# A nanobody against ribosomal protein uL23

The target was bacterial uL23, a protein of the large ribosomal subunit that lies near the exit of the peptide tunnel. The binder was a 120-residue nanobody.

Target sequence: MDLDQVIIKPVITEKSTLIRDKQNKYVFIVDKKADKISIYKAIKNMFNVSPLKINVINVGGKLKRVRYKYGFTSSFKKAVITLKKGDKIAIFEGV

Starting nanobody: QVQLQESGGGLVQAGGSLRLSCAASGRTSSILSMAWFRQTPGKEREFVAAILMKLDFTLYADSVKGRLTISRGNAKNTVSLQMNVLKPDDTAVYYCAAQSPELRPSGLYWGQGTQVTVSS

Modelled complex:
Amino acid sequence: MDLDQVIIKPVITEKSTLIRDKQNKYVFIVDKKADKISIYKAIKNMFNVSPLKINVINVGGKLKRVRYKYGFTSSFKKAVITLKKGDKIAIFEGV
Amino acid sequence: QVQLQESGGGLVQAGGSLRLSCAASGRTSSILSMAWFRQTPGKEREFVAAILMKLDFTLYADSVKGRLTISRGNAKNTVSLQMNVLKPDDTAVYYCAAQSPELRPSGLYWGQGTQVTVSS
Repeated sequence: MDLDQVIIKPVITEKSTLIRDKQNKYVFIVDKKADKISIYKAIKNMFNVSPLKINVINVGGKLKRVRYKYGFTSSFKKAVITLKKGDKIAIFEGV
Repeated sequence: QVQLQESGGGLVQAGGSLRLSCAASGRTSSILSMAWFRQTPGKEREFVAAILMKLDFTLYADSVKGRLTISRGNAKNTVSLQMNVLKPDDTAVYYCAAQSPELRPSGLYWGQGTQVTVSS
């Protein structure tokens, strides 16, 4: 997998902001096929930081009814990236 | 190694619009992201908007969503902040910032700032 295709977008919510501020953790949506090694390399390449820990969460689609039809919502993979003390992805911190 | 120059600030009436611009020069090939911050006297510098250059992905503070828009400028290594429906509370010095791997820990280069004043 090309490293440019691994990280899809950051997750910016009240919850994700809180864990960033308190625990130095950052949340991203990543490609469904990405593994921890590829996510590590992509984060390092994109943001010039070396994660201490990467937790991966697979979120499945939900069956949903719309106008007498059924369809699944999108499934996706989340990565929770923990950085060591002193490392930050500055654009999110507002320093 | 990276210099940032803001422009486009000024005085505008409430409800009006301004377009800020920030041009980066120097070692710009390594810029990972660019952002706008703002500061009023006696307060901390507040995040406004950012663009992740590689993803072309934009981020906004909740207080400005729907009114302010960050985008890449026409010139290389330039970003713009389109400011619509301005309120007196938007009065501040607006700073451009750039993230570069040259700064440790992952710090920001800062511009000199441009004043935006929104009158009633």

The site on the target brought together helical residues (D4, N45 to F47, A90 to F92), a short strand (I8 to P10) and neighbouring loops that included I12, N48, V49, K88 and V95. It mixed hydrophobic side chains with polar and charged ones.

All structures and effects described here were computed, by predicting each complex and scoring its interface, and none was measured. Each step altered the baseline, the best design up to that point. The first baseline was the starting nanobody, which had no reliably predicted position on the target. Residues are numbered sequentially along each chain, without an antibody numbering scheme.

## 1. A35->T

The first substitution, A35->T, put a branched, hydroxyl-bearing side chain in the binder's CDR1, where the alanine had no assignable contacts. The variant scored below the baseline. Its placement was also uncertain, leaving no contacts to explain the drop.

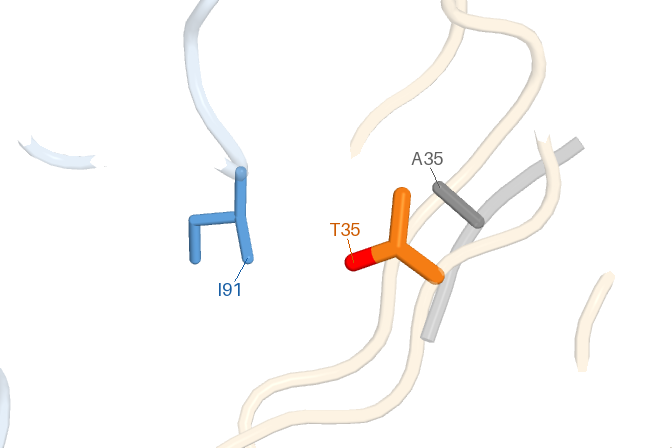
A35->T near target I91, with the old side chain in gray, the new one in orange and target residues in blue. In every panel, a dashed line is a polar contact in that particular model; the text goes by what most predictions agree on, which may be fewer bonds.

## 2. A35->V, F57->V, Q99->R and L108->I

This step spanned all three binding loops, with A35->V in CDR1, F57->V in CDR2, and Q99->R and L108->I in CDR3. None of the original residues had a known partner. The combination was predicted to weaken binding. It gave no dependable pose, and no single substitution could be blamed.

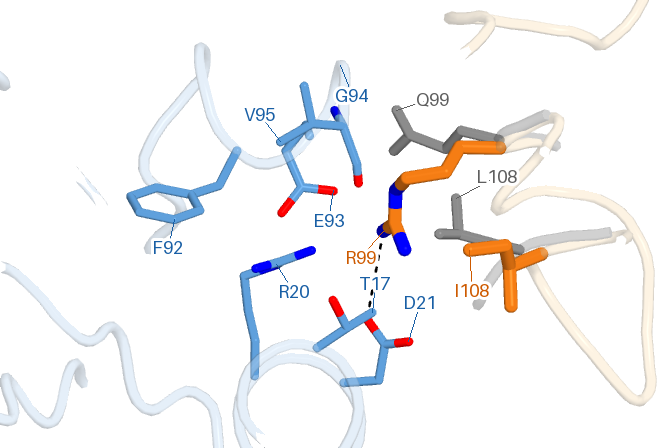
Q99->R and L108->I with target T17, R20, D21 and F92 to V95, the old binder laid onto the new pose.

## 3. L32->F, S33->T, L52->Y and L59->P

CDR1 received L32->F and S33->T, and CDR2 received L52->Y and L59->P, all at positions without established contacts. Together they scored below the baseline. The complex stayed unresolved, so the effects of the added rings and the backbone-restricting proline could not be separated.

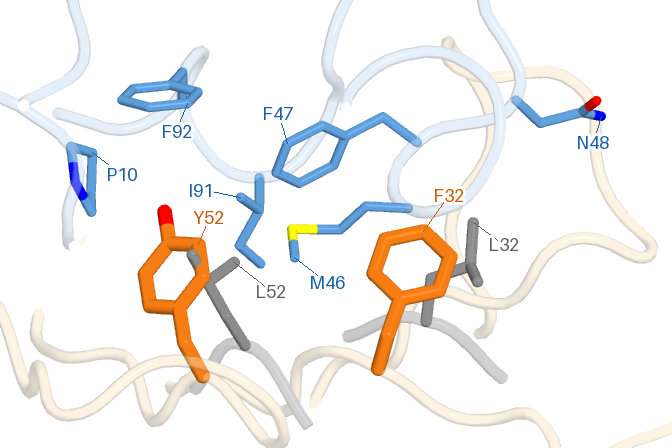
L52->Y and L32->F with target P10, M46, F47, N48, I91 and F92.

## 4. L52->M

L52->M exchanged a branched CDR2 leucine, its partners undetermined, for a more flexible hydrophobic chain. Predicted binding weakened. The model could not place this variant either, but hydrophobic character alone was evidently not enough to replace leucine.

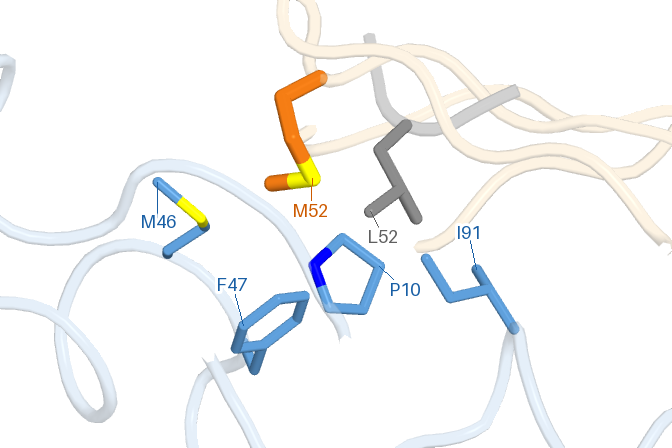
L52->M beside target P10, M46, F47 and I91.

## 5. L52->H

L52->H put a polar aromatic ring in place of the same unanchored leucine. This variant scored below the baseline, and no trustworthy binding geometry emerged to show why.

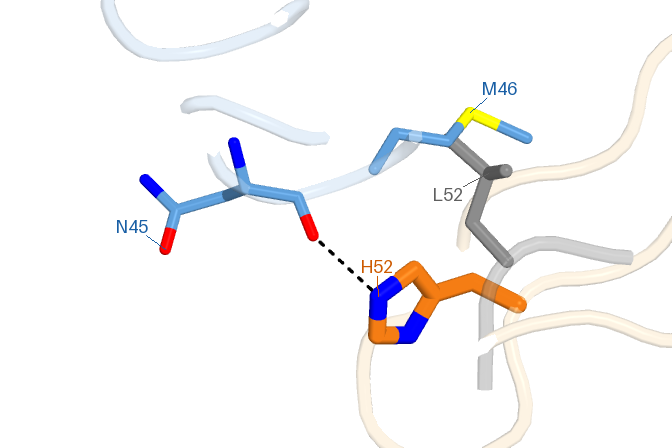
L52->H near target N45 and M46, the old binder laid onto the new pose.

## 6. Q99->Y

In CDR3, Q99->Y replaced a flexible amide, whose contacts were unknown, with a bulky phenol. The substitution was predicted to weaken binding. With the nanobody's position still in doubt, the cause remained open.

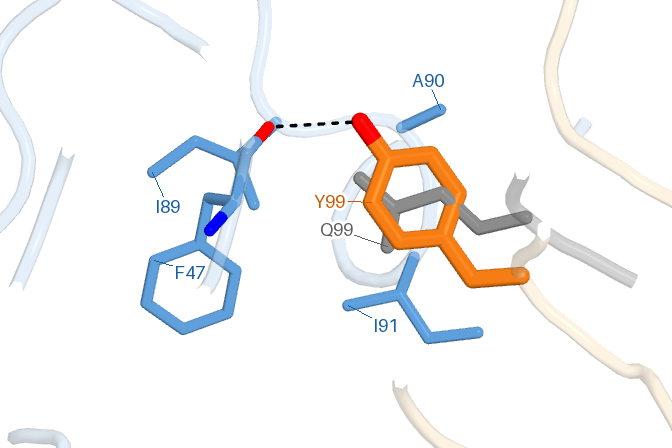
Q99->Y with target F47, I89, A90 and I91.

## 7. L52->D

L52->D introduced a short, negatively charged side chain where leucine had no defined contacts. The score fell below the baseline's. Burying a carboxylate is generally costly, but the pose was too uncertain to show whether that had happened.

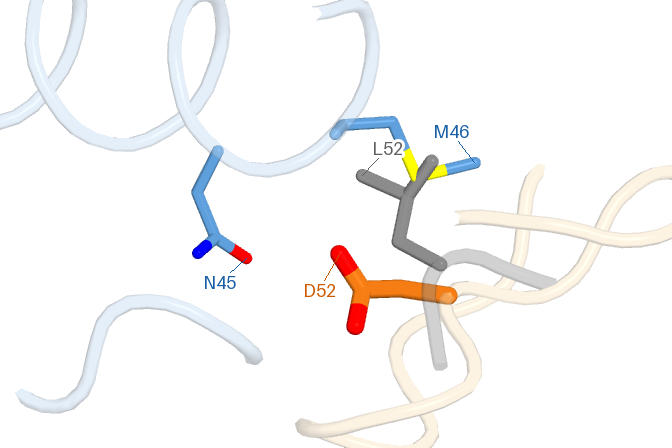
L52->D near target N45 and M46, the old binder laid onto the new pose.

## 8. L59->I

L59->I moved the branch point of a CDR2 side chain without changing its size. The leucine had no identified partner. The variant scored about level with the baseline and still lacked a convincing pose, so leucine stayed.

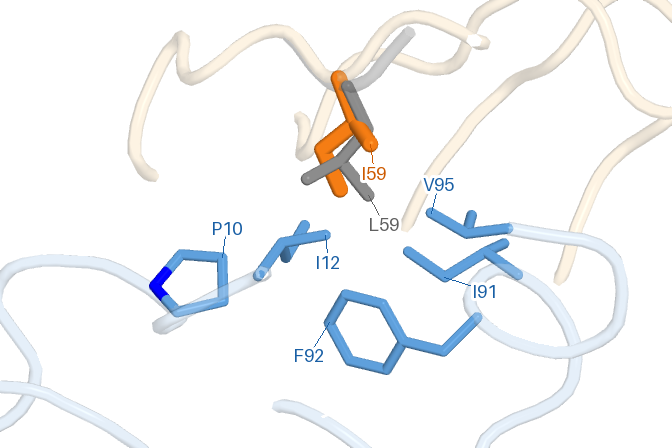
L59->I with target P10, I12, I91, F92 and V95.

## 9. K54->G

K54->G removed a long, positively charged side chain from CDR2, again at a position with no assigned contacts. Binding was predicted to weaken. Lost reach or a looser backbone might have been responsible, but no reliable structure could distinguish them.

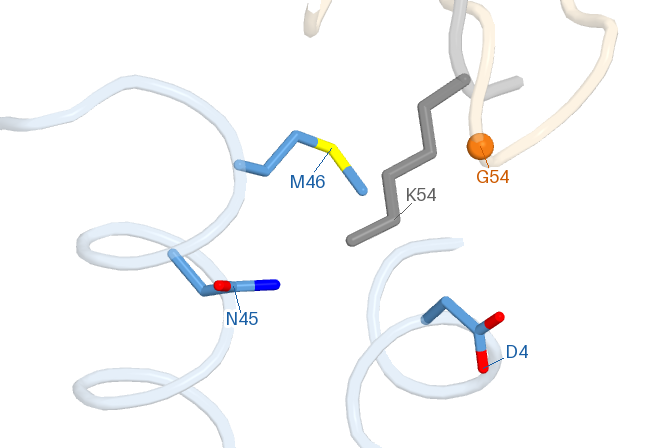
K54->G near target D4, N45 and M46.

## 10. L59->F

L59->F put an aromatic ring in place of the CDR2 leucine, whose partners remained undefined. The variant scored above the baseline and replaced it.

The nanobody now had a confident pose, in which its F59 packed against target I12, I91, F92 and V95. A broad, flat ring probably covered this hydrophobic patch better than leucine or isoleucine could, which would explain why merely rearranging the aliphatic chain had made little difference.

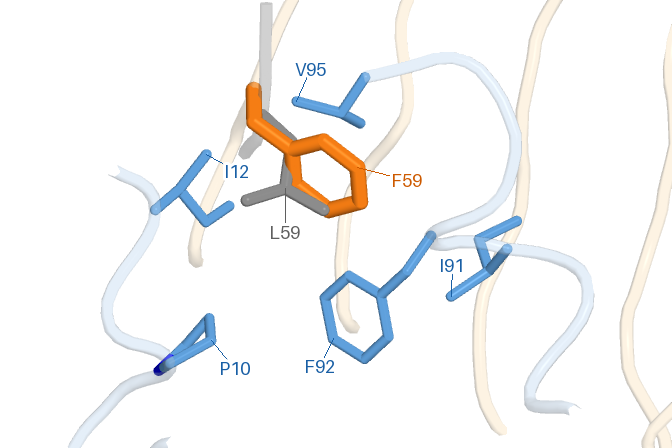
L59->F with target P10, I12, I91, F92 and V95.

## 11. L52->V

In the new baseline, the binder's L52 rested against target P10 and F47. L52->V shortened it by one carbon. The variant scored below the baseline, and the confident pose was lost.

Valine probably fell short of the two target rings. Since methionine, histidine and aspartate had also scored lower, the position seemed to need leucine's particular combination of length, branching and hydrophobicity.

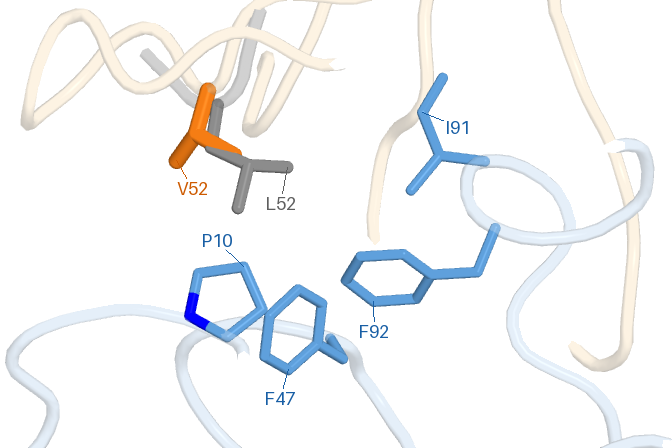
L52->V with target P10, F47, I91 and F92, the variant laid onto the earlier design's pose.

## 12. P101->T

P101->T opened up a constrained position in CDR3, where the proline's backbone formed a hydrogen bond to target N48. The substitution was predicted to strengthen binding greatly and was carried forward.

Threonine made the same backbone bond, so the contacts did not explain the gain. One possibility was that removing the proline ring let the loop settle against the target with less strain.

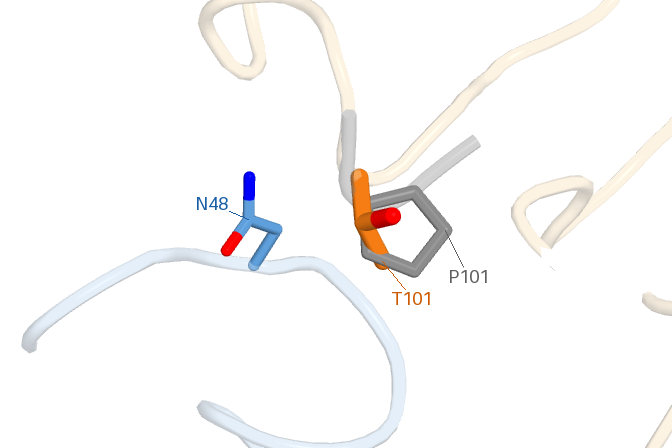
P101->T beside target N48.

## 13. K54->R, L55->I, F57->Y and P105->S

This step combined K54->R, L55->I and F57->Y in CDR2 with P105->S in CDR3. The binder's K54 had only grazed target D4, N45 and M46, while L55 lay against I7 and M46, and F57 against K9 and P10. Its P105 touched target V49 and shared a backbone hydrogen bond with A90. The combination scored above the baseline, and all four substitutions were kept.

R54 packed on target D4 and M46, with a salt bridge to D4 and a hydrogen bond to N45. I55 retained M46 but lost I7, and Y57 kept the same partners as phenylalanine. S105 preserved proline's contacts and added a hydrogen bond to the backbone of target K88. The binder's Q99 also gained packing on target F47. The added polar bonds may have helped, but this step alone could not apportion the credit.

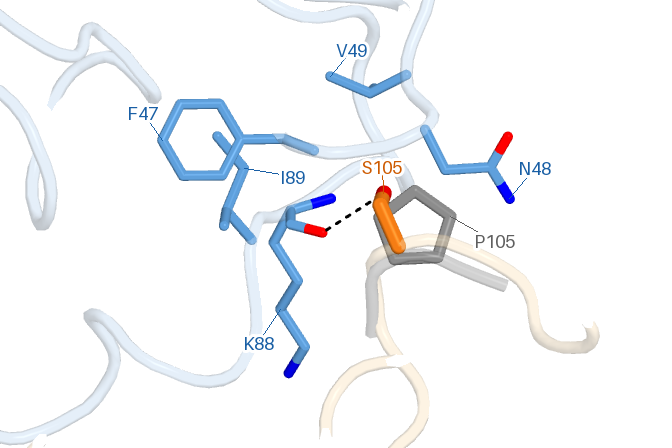
P105->S with target F47, N48, V49, K88 and I89.

## 14. M34->F

M34->F enlarged a CDR1 residue that made no consistent contact with the target. Predicted binding was essentially unchanged, and methionine was retained. The phenylalanine found no steady partner either, suggesting that this position lay outside the interface.

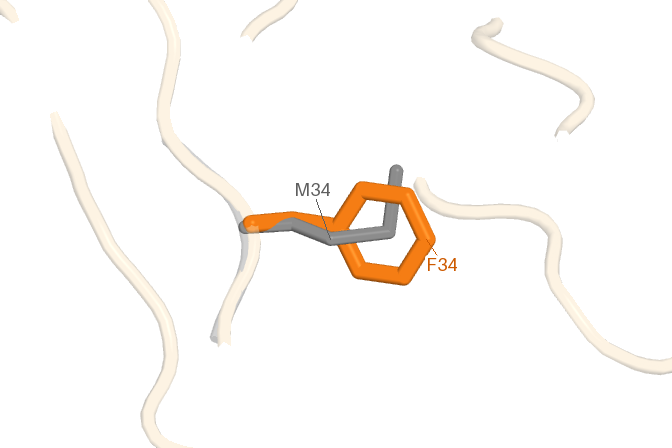
M34->F, with no target residue close enough to be drawn.

## 15. L32->Y, S100->T, T101->N and S106->R

L32->Y in CDR1 accompanied S100->T, T101->N and S106->R in CDR3. The binder's L32 had packed on target F47, S100 had brushed N48, and T101 had bonded to N48 through its backbone. S106 had paired backbone to backbone with target K88. The variant scored far below the baseline.

Y32 reached target M46 as well as F47, and N101 added a hydrogen bond to the N45 backbone while keeping the bond to N48. However, T100 and R106 held no steady contacts. Elsewhere, L52 lost its packing on target F47, I55 left M46, and Q99 lost a hydrogen bond to the target's F47 backbone. The new contacts apparently came at the cost of the wider fit, although no one substitution could be singled out.

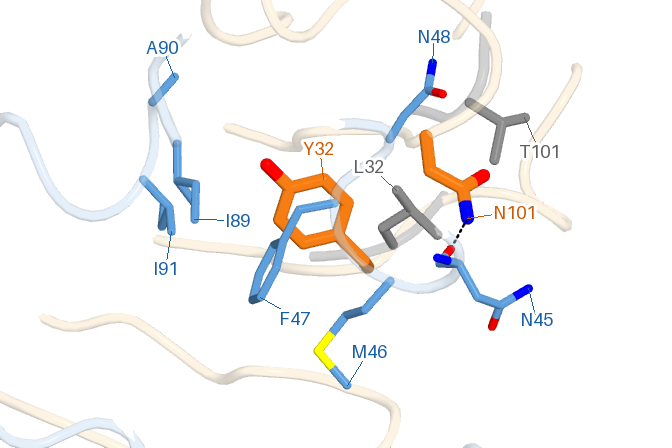
L32->Y and T101->N with target N45 to N48 and I89 to I91.

## 16. R54->K

R54->K restored lysine in CDR2, where arginine had packed on target D4 and M46, formed a salt bridge with D4 and hydrogen-bonded to N45. The variant scored about the same as the baseline, which kept its arginine.

Lysine lay against N45 and M46 without either polar bond. The salt bridge therefore seemed to contribute little, perhaps because water competed for the charges, and was unlikely to explain the gain in step 13. Given the earlier drop with glycine, a long side chain may have mattered more than these bonds.

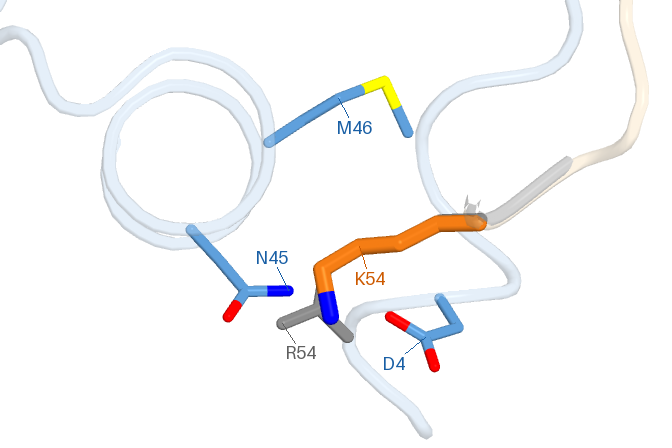
R54->K near target D4, N45 and M46.

## 17. L52->A, Q99->R, S106->V and L108->D

L52->A in CDR2 was combined with Q99->R, S106->V and L108->D in CDR3. The binder's L52 had packed on target P10 and F47, and Q99 had touched that phenylalanine and bonded to its backbone. S106 had paired with the backbone of target K88, and L108 had rested on A90. These substitutions were predicted to weaken binding severely.

The model could no longer place the nanobody with confidence. Trimming one leucine and adding charges beside nonpolar target residues plausibly disrupted the packing, but the individual effects were not isolated.

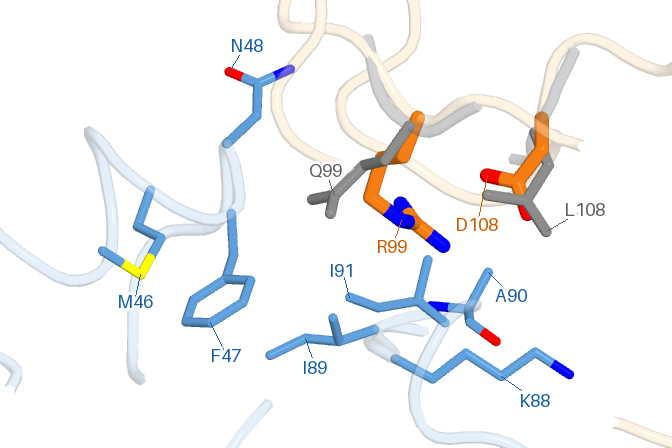
Q99->R and L108->D with target M46 to N48 and K88 to I91, the variant laid onto the earlier design's pose.

## 18. T101->P

T101->P returned proline to the CDR3 position whose backbone bonded to target N48. The score fell far below the baseline's.

The N48 bond survived, but the binder's S106 lost its backbone pairing with target K88. Together with step 12, this suggested that proline at 101 distorted the loop, with effects reaching several residues along it.

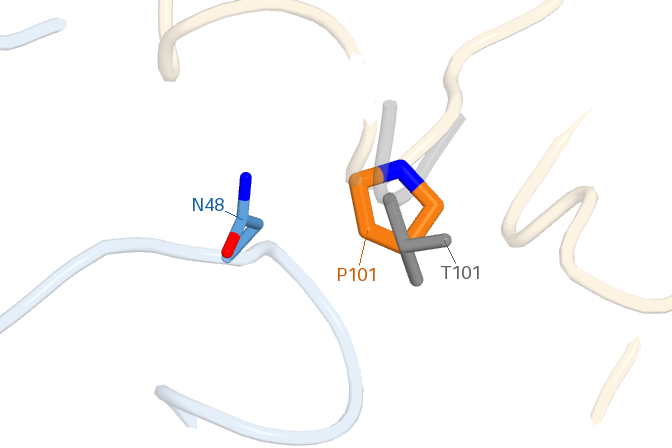
T101->P beside target N48.

## 19. S105->G

S105->G removed the side chain of a CDR3 serine that packed on target V49 and hydrogen-bonded to the backbones of K88 and A90. The substitution was predicted to weaken binding.

G105 only skimmed target V49, D87 and K88, and both bonds disappeared. Neighbouring S106 traded its backbone pairing with K88 for a different hydrogen bond to that backbone, and gained packing on target I89. Serine at 105 probably held the loop in register through its hydroxyl and a less flexible backbone.

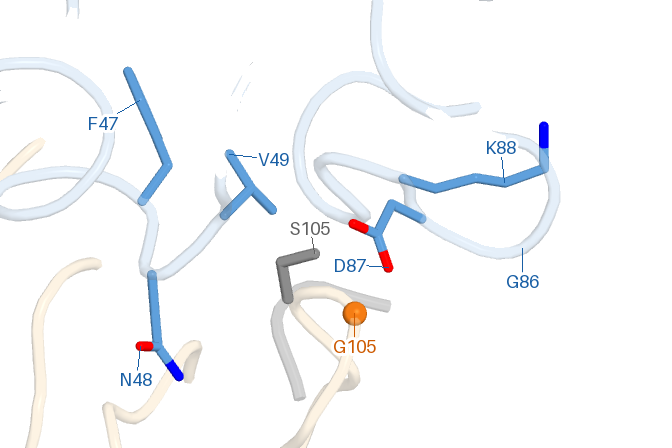
S105->G with target F47 to V49 and G86 to K88.

## The resulting design

The best design was the baseline established in step 13, carrying K54->R, L55->I, F57->Y, L59->F, P101->T and P105->S. It scored far above the starting nanobody, and its interface was predicted with confidence.

Final nanobody: QVQLQESGGGLVQAGGSLRLSCAASGRTSSILSMAWFRQTPGKEREFVAAILMRIDYTFYADSVKGRLTISRGNAKNTVSLQMNVLKPDDTAVYYCAAQSTELRSSGLYWGQGTQVTVSS

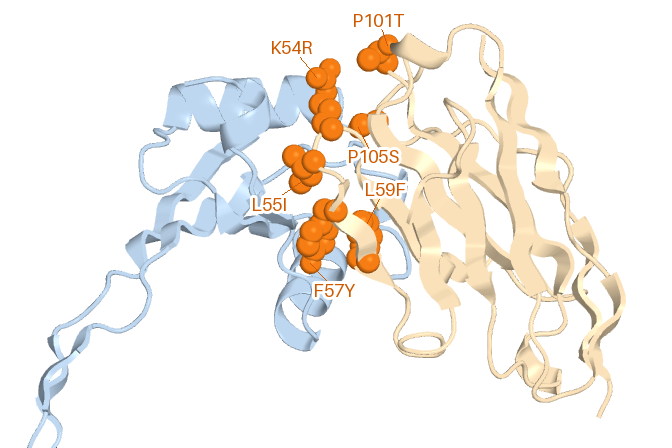
The whole final complex, with the target in pale blue, the binder in pale orange and the side chains that differ from the start as orange spheres.

## What the target asked of a binder

The predictions favored hydrophobic packing from CDR2, above all phenylalanine at binder position 59 against target I12, F92 and V95, and leucine at 52 against target P10 and F47. Around these, binder L32 met target F47, S33 met I91, I55 met M46, Y57 met K9 and P10, and L108 met A90, while the binder's framework F47 touched target V95. These supporting positions were not tested singly. At 54, either arginine or lysine served.

In CDR3, the predictions favored a loop able to hydrogen-bond along the target. Binder Q99 bonded to the backbone of target F47, the backbones of T101 and L103 engaged N48, and S105 and S106 paired with the backbones of A90 and K88. Threonine suited position 101, and small, hydroxyl-bearing serine suited 105.

The predictions argued against proline at 101, glycine at 54 or 105, and every replacement tried for L52. They also disfavored threonine at 35 and tyrosine at 99, although both were tested only before a confident pose existed. Extra contacts were not worth having when the packing around target M46 and F47 and the backbone pairing of CDR3 were lost along the way.